Designing a minibinder against a PaaX-like central Cas2-like domain

An exposed tryptophan stands out at this site, in a loop beside two strands whose edges are open to pairing. The target is the transcriptional repressor PaaX-like central Cas2-like domain-containing protein from the Parcubacteria group. Every structure and every outcome below is computed; none has been measured.

Target sequence: MNKKFIRNERVLEILEATAKLGFIFFLGVAAPNAAGHIIKLLGWVPDYKNRYRTERTLSTLEDKKLVRFWYKNGKGKFELTYEGKMHLANLKAKSIKLPHGPEKWDGKWRMVTFDIPEKLKINRRRFARTLRFLGMYNLEKSIFVYPRECKKEIFQIAELYLVHKYIRYIIAHSIDPDIKIRNNFPYAKY

Starting binder, 65 residues: DHRTRTEFETDLRLPDGRIATYFGVIDDTDERAVLTLTPLNDAAAEAVPPDVRRVFLAVIAKLAQ

Structure prediction before any mutation:
Amino acid sequence: MNKKFIRNERVLEILEATAKLGFIFFLGVAAPNAAGHIIKLLGWVPDYKNRYRTERTLSTLEDKKLVRFWYKNGKGKFELTYEGKMHLANLKAKSIKLPHGPEKWDGKWRMVTFDIPEKLKINRRRFARTLRFLGMYNLEKSIFVYPRECKKEIFQIAELYLVHKYIRYIIAHSIDPDIKIRNNFPYAKY
Amino acid sequence: DHRTRTEFETDLRLPDGRIATYFGVIDDTDERAVLTLTPLNDAAAEAVPPDVRRVFLAVIAKLAQ
């Protein structure tokens, strides 16, 4: 339905997406909200001389099964695989920083809990690994704690891993065992 | 659950000087994103596999801008 109303000028806007991430970030990122666009690439002459590094990068991605190239009967397909999408999500998520600073702690804990289906176990594992990487305390297998407000960041990360509908964000005044949690966050004092 | 489909036409100069024209489709879902190029003229249909791979790289680089 919406595909019938998309125009060439909208296509040009999408083509301008994401030059700052570079070629190795997968081209699917360059069109993140593309819905039924028609793009006209007229008369372009590629610079074939500078393709060696790009070609080596694509071969590496193919070897890691992050992308797949298939060719038959003149028709070609280039695929960003499920593992490729998860790798891309991890690269984007690593640029997100949880708030920290000189502000006095408000005495409240922010908890992230999740119940992610087994069919999404790769997403769940990468989401949890990212929360640990960003400095959250892993209280239980599916429970993470942080002393500062971080709802926006957590939901950004959850959306990158396609798990945002399976998480809950909770604000708690206290969590047992309190001392063990505090040892991970020396600045979290009354 | 989420699916986005983008259709486009492109022409590209092959290394041998001919202009290859393609109809392109990007299907983007939660599980994968697939770019399909279908030849629209003889130059594209006759392109050898190394040239087709270079066409995909050129299209990908253009779309990434």
């Amino acid at each position: 339905m919406n595909k019938k109303f998309i125009r060439n000028e909208r296509v040009l806007e999408i083509l301008e997406a994401t030059a700052k991430l570079g070629f190795i970030f997968f081209l699917g990122v360059a069109a993140p909200n593309a819905a039924g666009h028609i793009i006209k690439l007229l008369g372009w002459v590629p610079d074939y001389k500078n393709r060696y590094r790009t070609e080596r990068t694509l071969s590496t991605l193919e070897d890691k099964k992050l992308v797949r190239f298939w060719y038959k009967n003149g028709k070609g397909k280039f695929e960003l695989t499920y593992e490729g999408k998860m790798h891309l999500a991890n690269l984007k998520a690593k640029s997100i920083k949880l708030p920290h600073g000189p502000e006095k702690w408000d005495g409240k804990w922010r908890m992230v809990t999740f119940d992610i289906p087994e069919k999404l176990k790769i997403n769940r594992r990468r989401f949890a690994r990212t929360l640990r990487f960003l400095g959250m305390y892993n209280l239980e297998k599916s429970i993470f704690v942080y002393p500062r407000e971080c709802k926006k960041e957590i939901f950004q990360i959850a959306e990158l891993y396609l798990v945002h509908k399976y998480i809950r964000y909770i604000i708690a005044h206290s969590i047992d065992p309190d001392i063990k949690i505090r040892n991970n966050f020396p600045y979290a004092k009354y | 659950d989420h699916r986005t489909r983008t259709e486009f036409e492109t022409d590209l100069r092959l290394p041998d000087g001919r202009i290859a024209t393609y109809f392109g489709v990007i299907d983007d879902t939660d599980e994968r994103a697939v770019l399909t190029l279908t030849p629209l003229n003889d130059a594209a249909a006759e392109a050898v596999p190394p040239d087709v791979r270079r066409v995909f790289l050129a299209v990908i680089a253009k779309l990434a801008q």

The tryptophan is target Trp44. In the starting model, binder strand 1 pairs with the target strand around Ile39, and binder strand 3 pairs with the one running from Gly76 to Leu80. Binder helix 2 lies over target Phe69, Tyr71 and Phe78. Charged target residues, among them Glu62, Glu79 and Lys85, surround these nonpolar patches.

1. Design 1 makes the substitutions Asp11→Arg + Leu14→Arg + Phe56→Leu in the starting binder. It is far inferior by the score, and the start remains the current lead. Asp11 and Leu14, on strand 1, only graze target Trp44 and Tyr48, while Phe56, on helix 2, packs against Phe69, Gly76, Lys77 and Phe78. The variant gets no reliable placement. Charge replacing nonpolar Leu14 may contribute, but the substitutions are not separated.

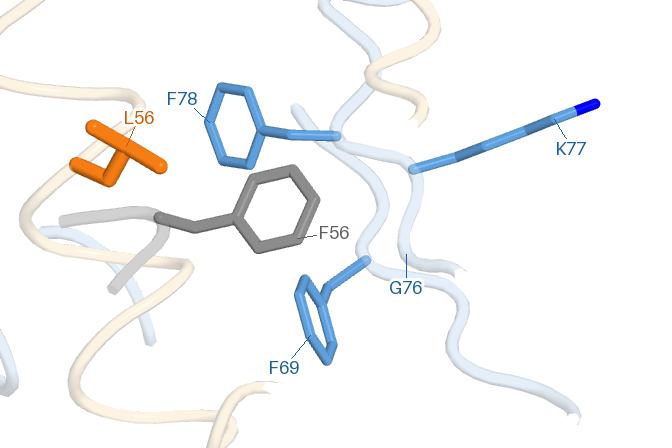
Phe56→Leu near target Phe69, Gly76, Lys77 and Phe78, laid onto the earlier pose; old side chain gray, new one orange, target residues blue. Throughout, dashed lines are the polar contacts of just the one model drawn; a bond that most other predictions lack is treated as absent in the text.

2. Design 2 combines Glu31→His + Lys62→Asp. Predicted affinity falls sharply, and the current lead stands. Glu31, in a loop, pairs with target Tyr82 through its backbone; Lys62, late in helix 2, packs on Trp44. No dependable pose remains to compare. Aspartate is shorter than lysine and opposite in charge, so lost cover over Trp44 is a plausible cause.

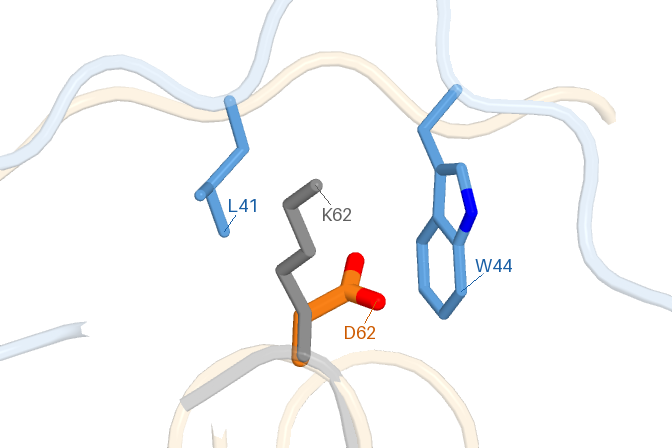
Lys62→Asp beside target Leu41 and Trp44, with the variant laid onto the earlier pose.

3. Design 3 carries Asp30→Thr + Leu37→Phe. The pair is predicted to be strongly deleterious, so nothing is carried forward. Asp30, in a loop, rests on target Leu162, and Leu37, on strand 3, forms a backbone pair with Gly76. The model cannot place the variant with confidence. Neither contact explains so large a loss.

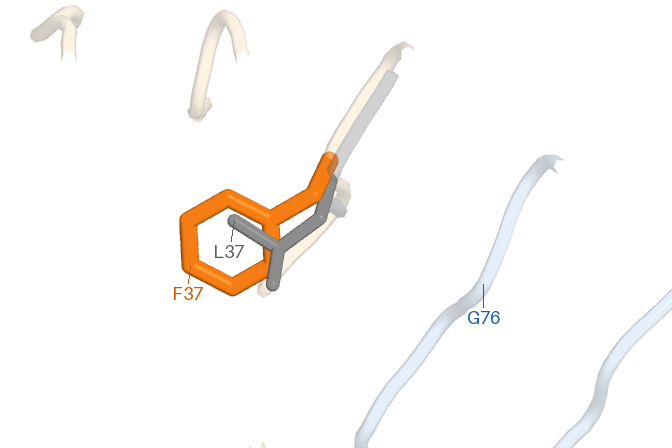
Leu37→Phe beside target Gly76, with the variant laid onto the earlier pose.

4. Design 4 tests Asp1→Thr + Leu35→Asn. It is predicted to diminish binding greatly, leaving the lead unchanged. Asp1, at the flexible start of the chain, has no steady contact with the target. Leu35, on strand 3, pairs with Phe78 backbone to backbone. The new interface is unresolved, but a polar side chain replacing a nonpolar one at position 35 is the likelier culprit.

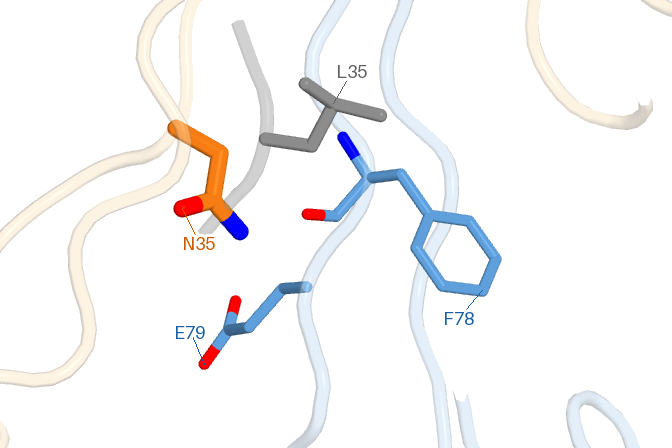
Leu35→Asn near target Phe78 and Glu79, with the variant laid onto the earlier pose.

5. Design 5 joins Glu9→Gln + Asp30→Gly + Leu37→Ala. By the score it is far inferior to the current lead, which stays. Glu9 and Leu37 make backbone pairs with target Ile39 and Gly76, and Asp30 packs on Leu162. No trustworthy pose emerges. Alanine gives up nonpolar bulk at position 37, which may matter, though any of the three could be responsible.

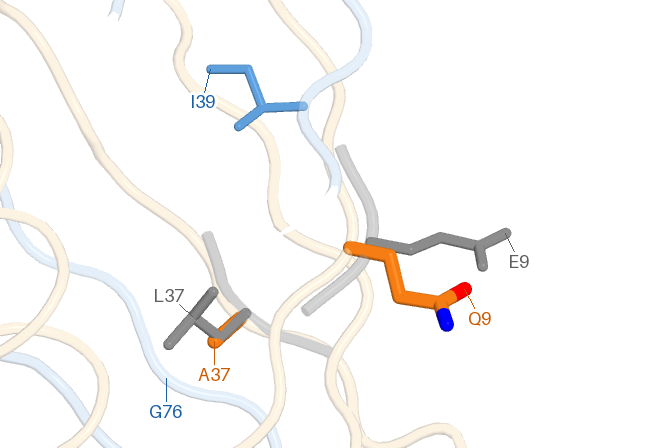
Leu37→Ala and Glu9→Gln near target Ile39 and Gly76, with the variant laid onto the earlier pose.

6. Design 6 introduces Arg32→Glu + Ala64→Met. The change is predicted to be severely damaging and is dropped. Arg32, on strand 3, packs on target Glu79 and forms a salt bridge with it; Ala64, near the end of helix 2, makes only slight contact with Ala17. The variant's pose is uncertain. Glutamate at position 32 would set like charges against each other, a probable part of the loss.

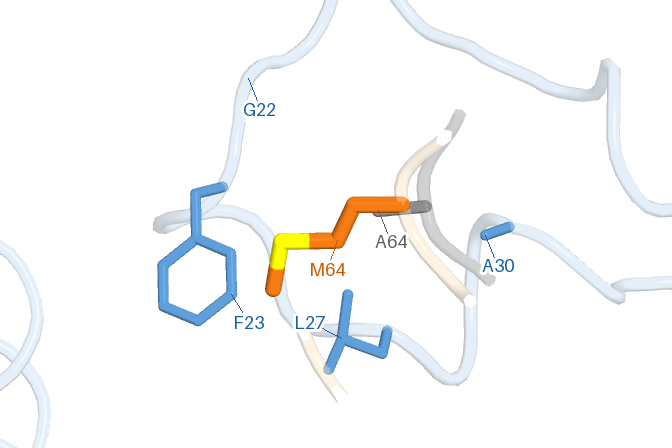
Ala64→Met near target Gly22, Phe23, Leu27 and Ala30, with the variant laid onto the earlier pose.

7. Design 7 pairs Glu7→Tyr + Leu37→Ala. Predicted affinity falls, clearly though less drastically than in design 6, and the lead holds. Glu7, on strand 1, and Leu37, on strand 3, form backbone pairs with target His37 and Gly76. The prediction settles on no firm arrangement. Leu37→Ala has now appeared in two losing sets, never alone, so its own cost stays open.

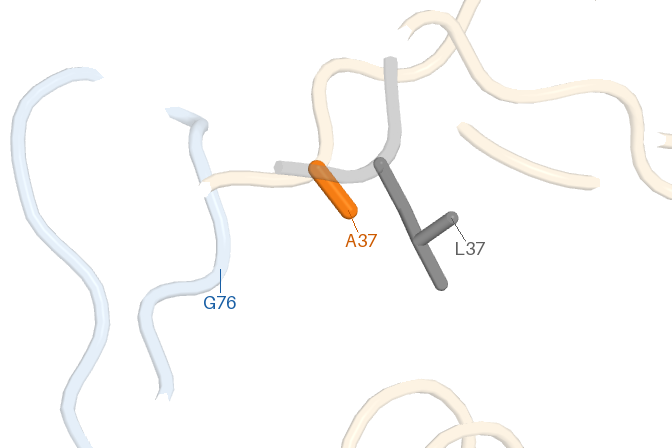
Leu37→Ala beside target Gly76.

8. Design 8 brings together Ala33→Val + Phe56→Leu + Leu63→Val. It is superior by the score and becomes the current lead. Val33 keeps the backbone pair with target Leu80 and now packs on it too. Leu56 retains all of Phe56's contacts. Position 63 moves from Ile39 to Ala17 and Leu21. The pose shifts: Phe8 reaches Phe25, while Arg13 loses Val45 and Tyr48, and Pro15 loses Tyr48. Added nonpolar contact probably helps, but credit belongs to the set. Since Phe56→Leu is acceptable here, the arginines look the likelier fault in design 1.

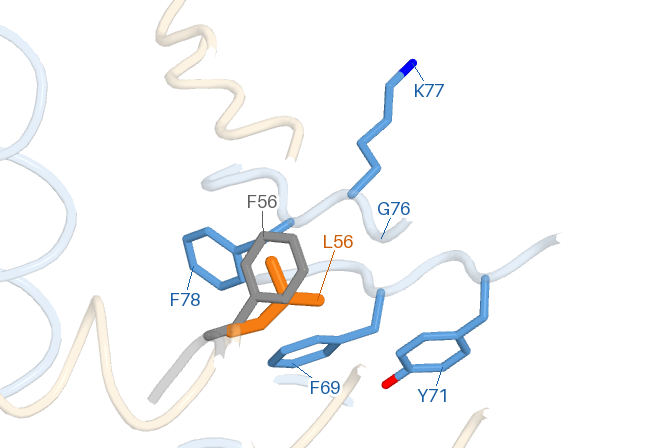
Phe56→Leu among target Phe69, Tyr71, Gly76, Lys77 and Phe78.

9. Design 9 adds Asp28→Leu + Glu31→Gln + Leu35→Phe to the new lead. It is predicted to be heavily deleterious and is set aside. Asp28, on strand 2, forms a salt bridge with target Lys85; Glu31 pairs with Tyr82 through its backbone; Leu35 packs on Leu21 and pairs with Phe78. The variant has no well-defined pose. Leucine cannot replace the charge pairing with Lys85, which may explain part of the drop.

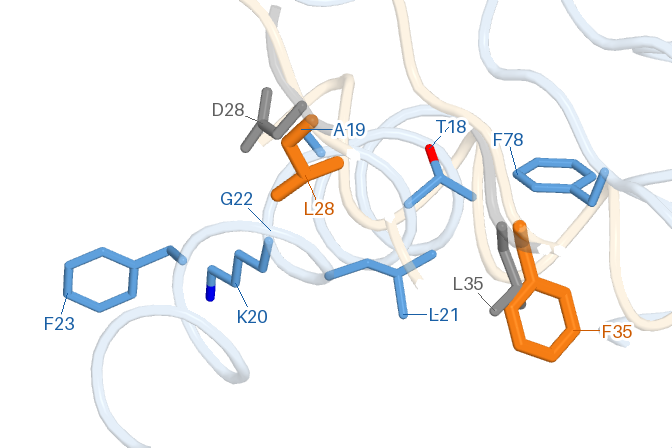
Leu35→Phe and Asp28→Leu near target Thr18 to Phe23 and Phe78, with the variant laid onto the earlier pose.

10. Design 10 places Ala58→Leu + Lys62→Phe on helix 2. The result is predicted to be neutral, and the lead is kept without them. Ala58 touches target Pro46 lightly, and Leu58 touches Leu42 just as lightly. Position 62 trades a slight contact with Trp44 for slight ones with Ile24 and Leu41, while Thr6 loses its packing on Phe25. The extra nonpolar bulk seems to find little to hold.

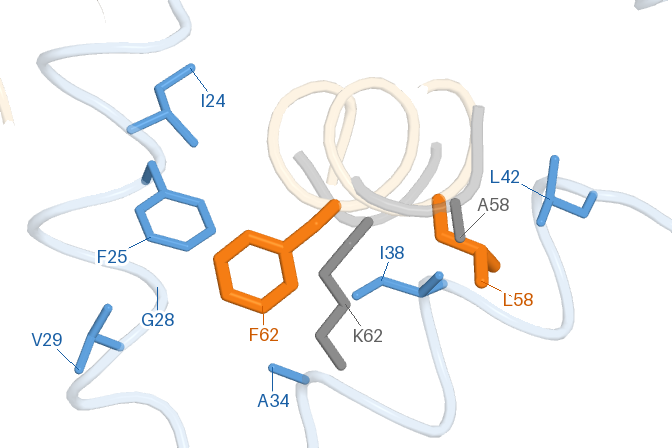
Lys62→Phe and Ala58→Leu near target Ile24, Phe25, Gly28, Val29, Ala34, Ile38 and Leu42, with the old binder laid onto the new pose.

11. Design 11 includes Thr10→Ile + Val52→Met + Leu56→His. It is predicted to diminish binding by a wide margin, and the lead does not change. Thr10, on strand 1, has no steady contact. Val52 packs on target Tyr71, and Leu56 on Phe69, Gly76, Lys77 and Phe78. No solid pose survives. Histidine is more polar than leucine and suits that nonpolar patch less well, a likely but unisolated cause.

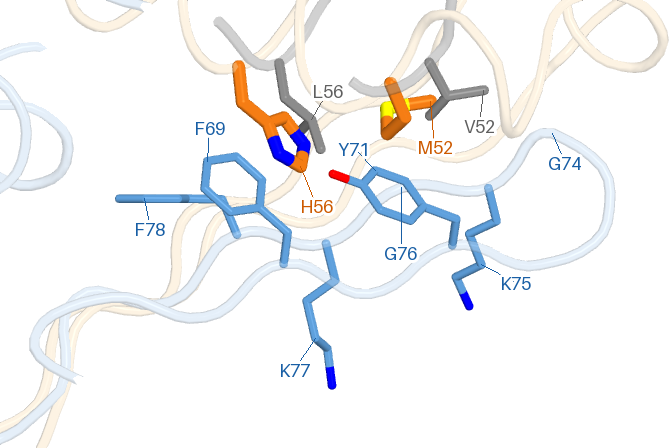
Leu56→His and Val52→Met near target Phe69, Tyr71 and Gly74 to Phe78, with the variant laid onto the earlier pose.

12. Design 12 has Arg3→His + Thr10→Ile. Predicted affinity rises, and both substitutions enter the current lead. Position 3, in the leading loop, has no steady contact before or after. Ile10 now packs on target Leu41, where threonine had no steady partner. The gain probably comes from this nonpolar match, and the loss in design 11 then points toward position 52 or 56.

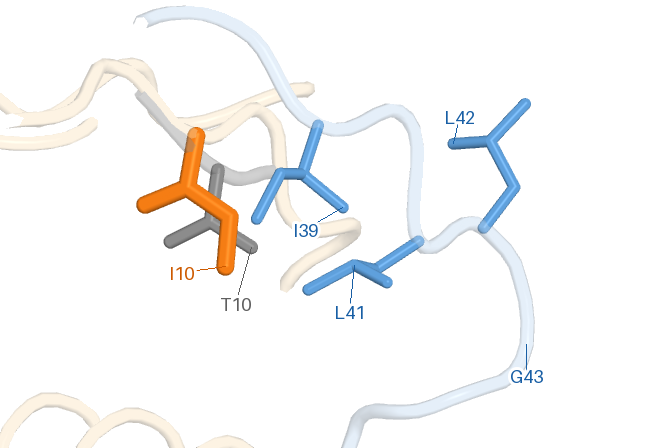
Thr10→Ile near target Ile39, Leu41, Leu42 and Gly43.

13. Design 13 swaps in Val52→Gln + Ala64→Asn. It is far inferior by the score and is discarded. Val52 packs on target Tyr71 and Gly74; Gln52 keeps only Tyr71. Asn64 packs on Ala17, which Ala64 merely grazed. The pose shifts, and strand 1 suffers: Glu9 and Asp11 lose backbone pairs with Ile39 and Leu41, and Ile10 loses Leu41. Thr38 gains Lys75. A polar side chain at position 52 may fit this nonpolar spot poorly.

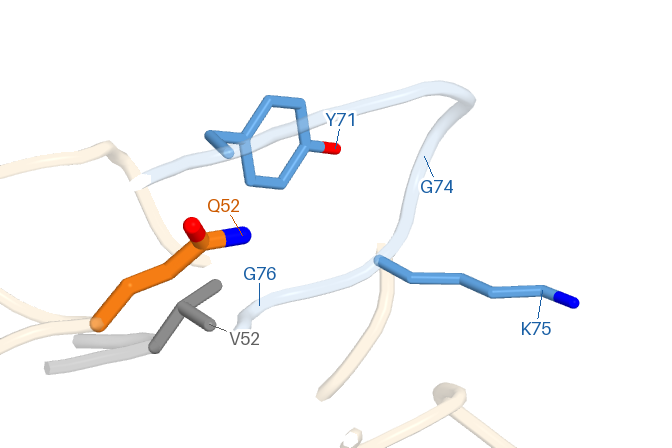
Val52→Gln near target Tyr71, Gly74, Lys75 and Gly76.

14. Design 14 groups Phe8→Leu + Thr36→Val + Val63→Ile. These are predicted to be very damaging together, and the lead remains. Phe8 packs on target Phe25, Thr36 on Lys75, and Val63 on Ala17, Leu21, Ile24 and Phe25. The variant cannot be placed reliably. All three new side chains are nonpolar and modest in size, and the contacts do not explain the scale of the loss.

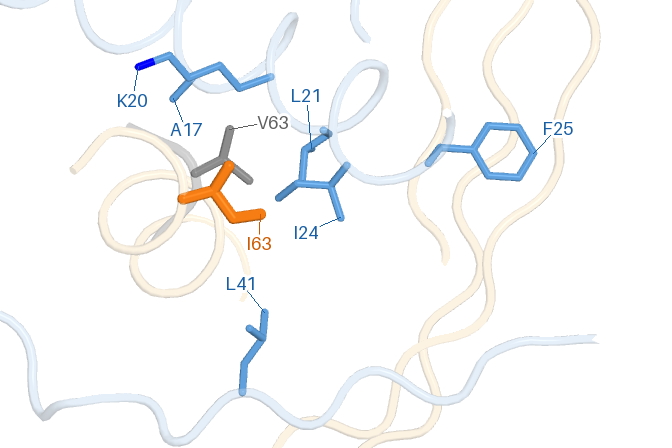
Val63→Ile near target Ala17, Lys20, Leu21, Ile24, Phe25 and Leu41.

15. Design 15 features Pro39→Leu + Arg53→Phe. Predicted affinity falls steeply, so neither is retained. Pro39, at the end of strand 3, packs on target Gly74 and Lys75. Arg53, on helix 2, forms a salt bridge with Glu62, a hydrogen bond to Tyr71 and packing on Phe69 and Tyr71. The variant's interface is undefined. Phenylalanine has no charge to offer Glu62, a reasonable partial explanation.

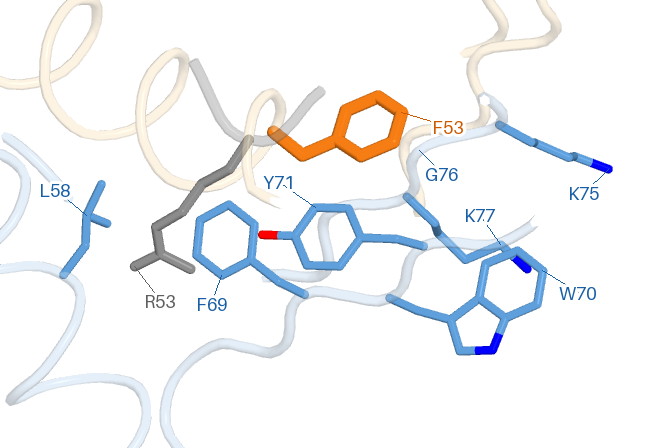
Arg53→Phe near target Leu58, Phe69, Trp70, Tyr71 and Lys75 to Lys77, with the variant laid onto the earlier pose.

16. Design 16 applies Phe8→Ile + Val48→Ser. It is predicted to boost binding and becomes the current lead. Ile8 keeps target Phe25 and adds Ile39; position 48, in a loop, has no steady contact either way. Elsewhere Arg13 packs on Val45, Val59 on Trp44 and Lys62 on Leu41. The smaller nonpolar side chain at position 8 is the likelier source of the gain, though Val48→Ser is not excluded.

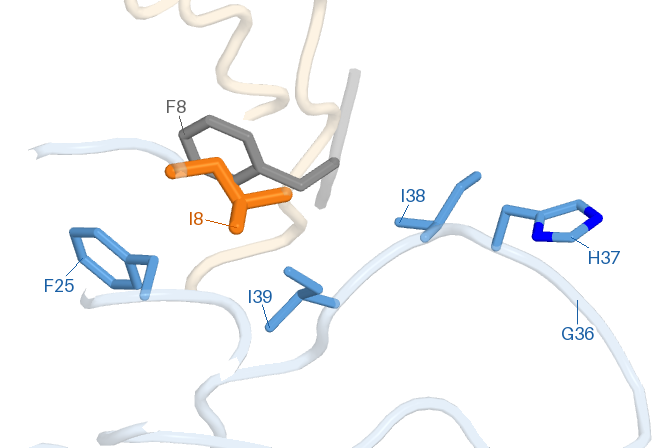
Phe8→Ile near target Phe25, Gly36, His37, Ile38 and Ile39.

17. Design 17 tries Ile26→Met + Lys62→Arg. It is predicted to be strongly deleterious, and the lead stands. Ile26, on strand 2, packs on target Leu21, Gly22 and Phe25; Met26 keeps only Gly22. Lys62 packs on Leu41 and Trp44, whereas Arg62 just grazes Leu41. Ile10 and Asp11 also lose Trp44, and Leu12 loses Pro46. Charge is unchanged at position 62, so lost packing is the better inference.

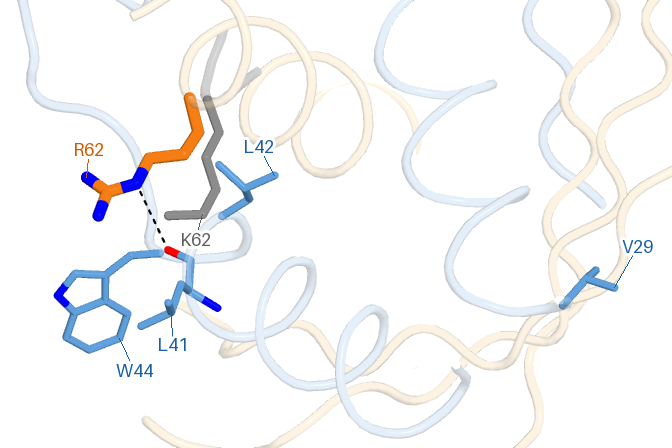
Lys62→Arg near target Val29, Leu41, Leu42 and Trp44.

18. Design 18 sets Leu12→Arg + Thr29→Leu into strands 1 and 2. It is inferior by the score, plainly but not drastically, and is not adopted. Leu12 packs on target Trp44 and Pro46; Arg12 instead packs on Leu41 and hydrogen-bonds through its side chain to the backbone of Leu41 and Trp44. Thr29's backbone hydrogen bond to Lys85 fades to a graze. Glu9, Glu31 and Arg32 gain packing on Ile38, Tyr82 and Thr81, but Glu7 loses its pair with Ile39, and Ile10 and Asp11 lose Trp44. Charge replacing a nonpolar side chain beside Trp44 may cost more than the new bonds return.

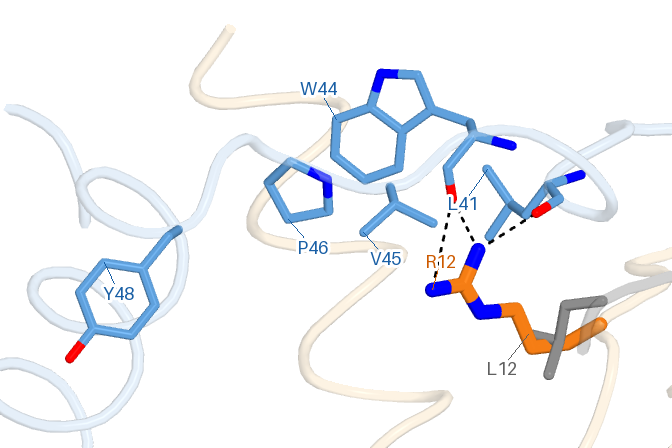
Leu12→Arg near target Leu41, Trp44, Val45, Pro46 and Tyr48.

Design 16 is the best overall, and by the score it is far superior to the start. It carries Arg3→His, Phe8→Ile, Thr10→Ile, Ala33→Val, Val48→Ser, Phe56→Leu and Leu63→Val.

Best binder sequence: DHHTRTEIEIDLRLPDGRIATYFGVIDDTDERVVLTLTPLNDAAAEASPPDVRRVLLAVIAKVAQ

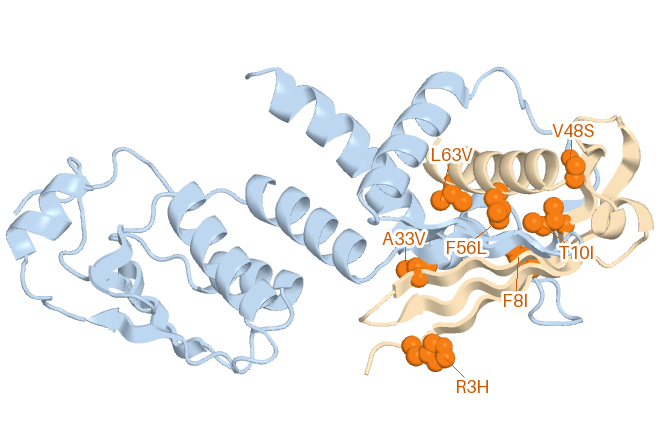
The whole final complex, target pale blue and binder pale orange, with side chains that differ from the start as orange spheres.

What the predictions favor for this target is a binder that pairs along both open strand edges and fills the nonpolar ground between them. Strand 1 pairs with target Ile39 to Trp44, and its positions 8, 10 and 12 favor nonpolar side chains: isoleucine at 8 and 10, leucine at 12. Strand 3 pairs with Gly76 to Leu80, with valine at 33 and leucine at 35 and 37; every change tried at 35 or 37 came in a losing set.

On the helix, valine at 52 and 63 and leucine at 56 suit the surface formed by Ala17, Leu21, Phe69 and Tyr71. Lysine at 62 lies along Leu41 and Trp44; aspartate and arginine there came with large losses, phenylalanine with no change. Isoleucine at 26 covers Leu21 and Phe25.

Charge appears useful where it meets its opposite: Asp28 with Lys85, Arg32 with Glu79, Arg53 with Glu62. The predictions advise against reversing or removing these charges, putting polar side chains at 35, 52 or 56, or placing arginine at 12. Most of these warnings come from combined substitutions, so each is a lead for single-change tests, not a settled rule.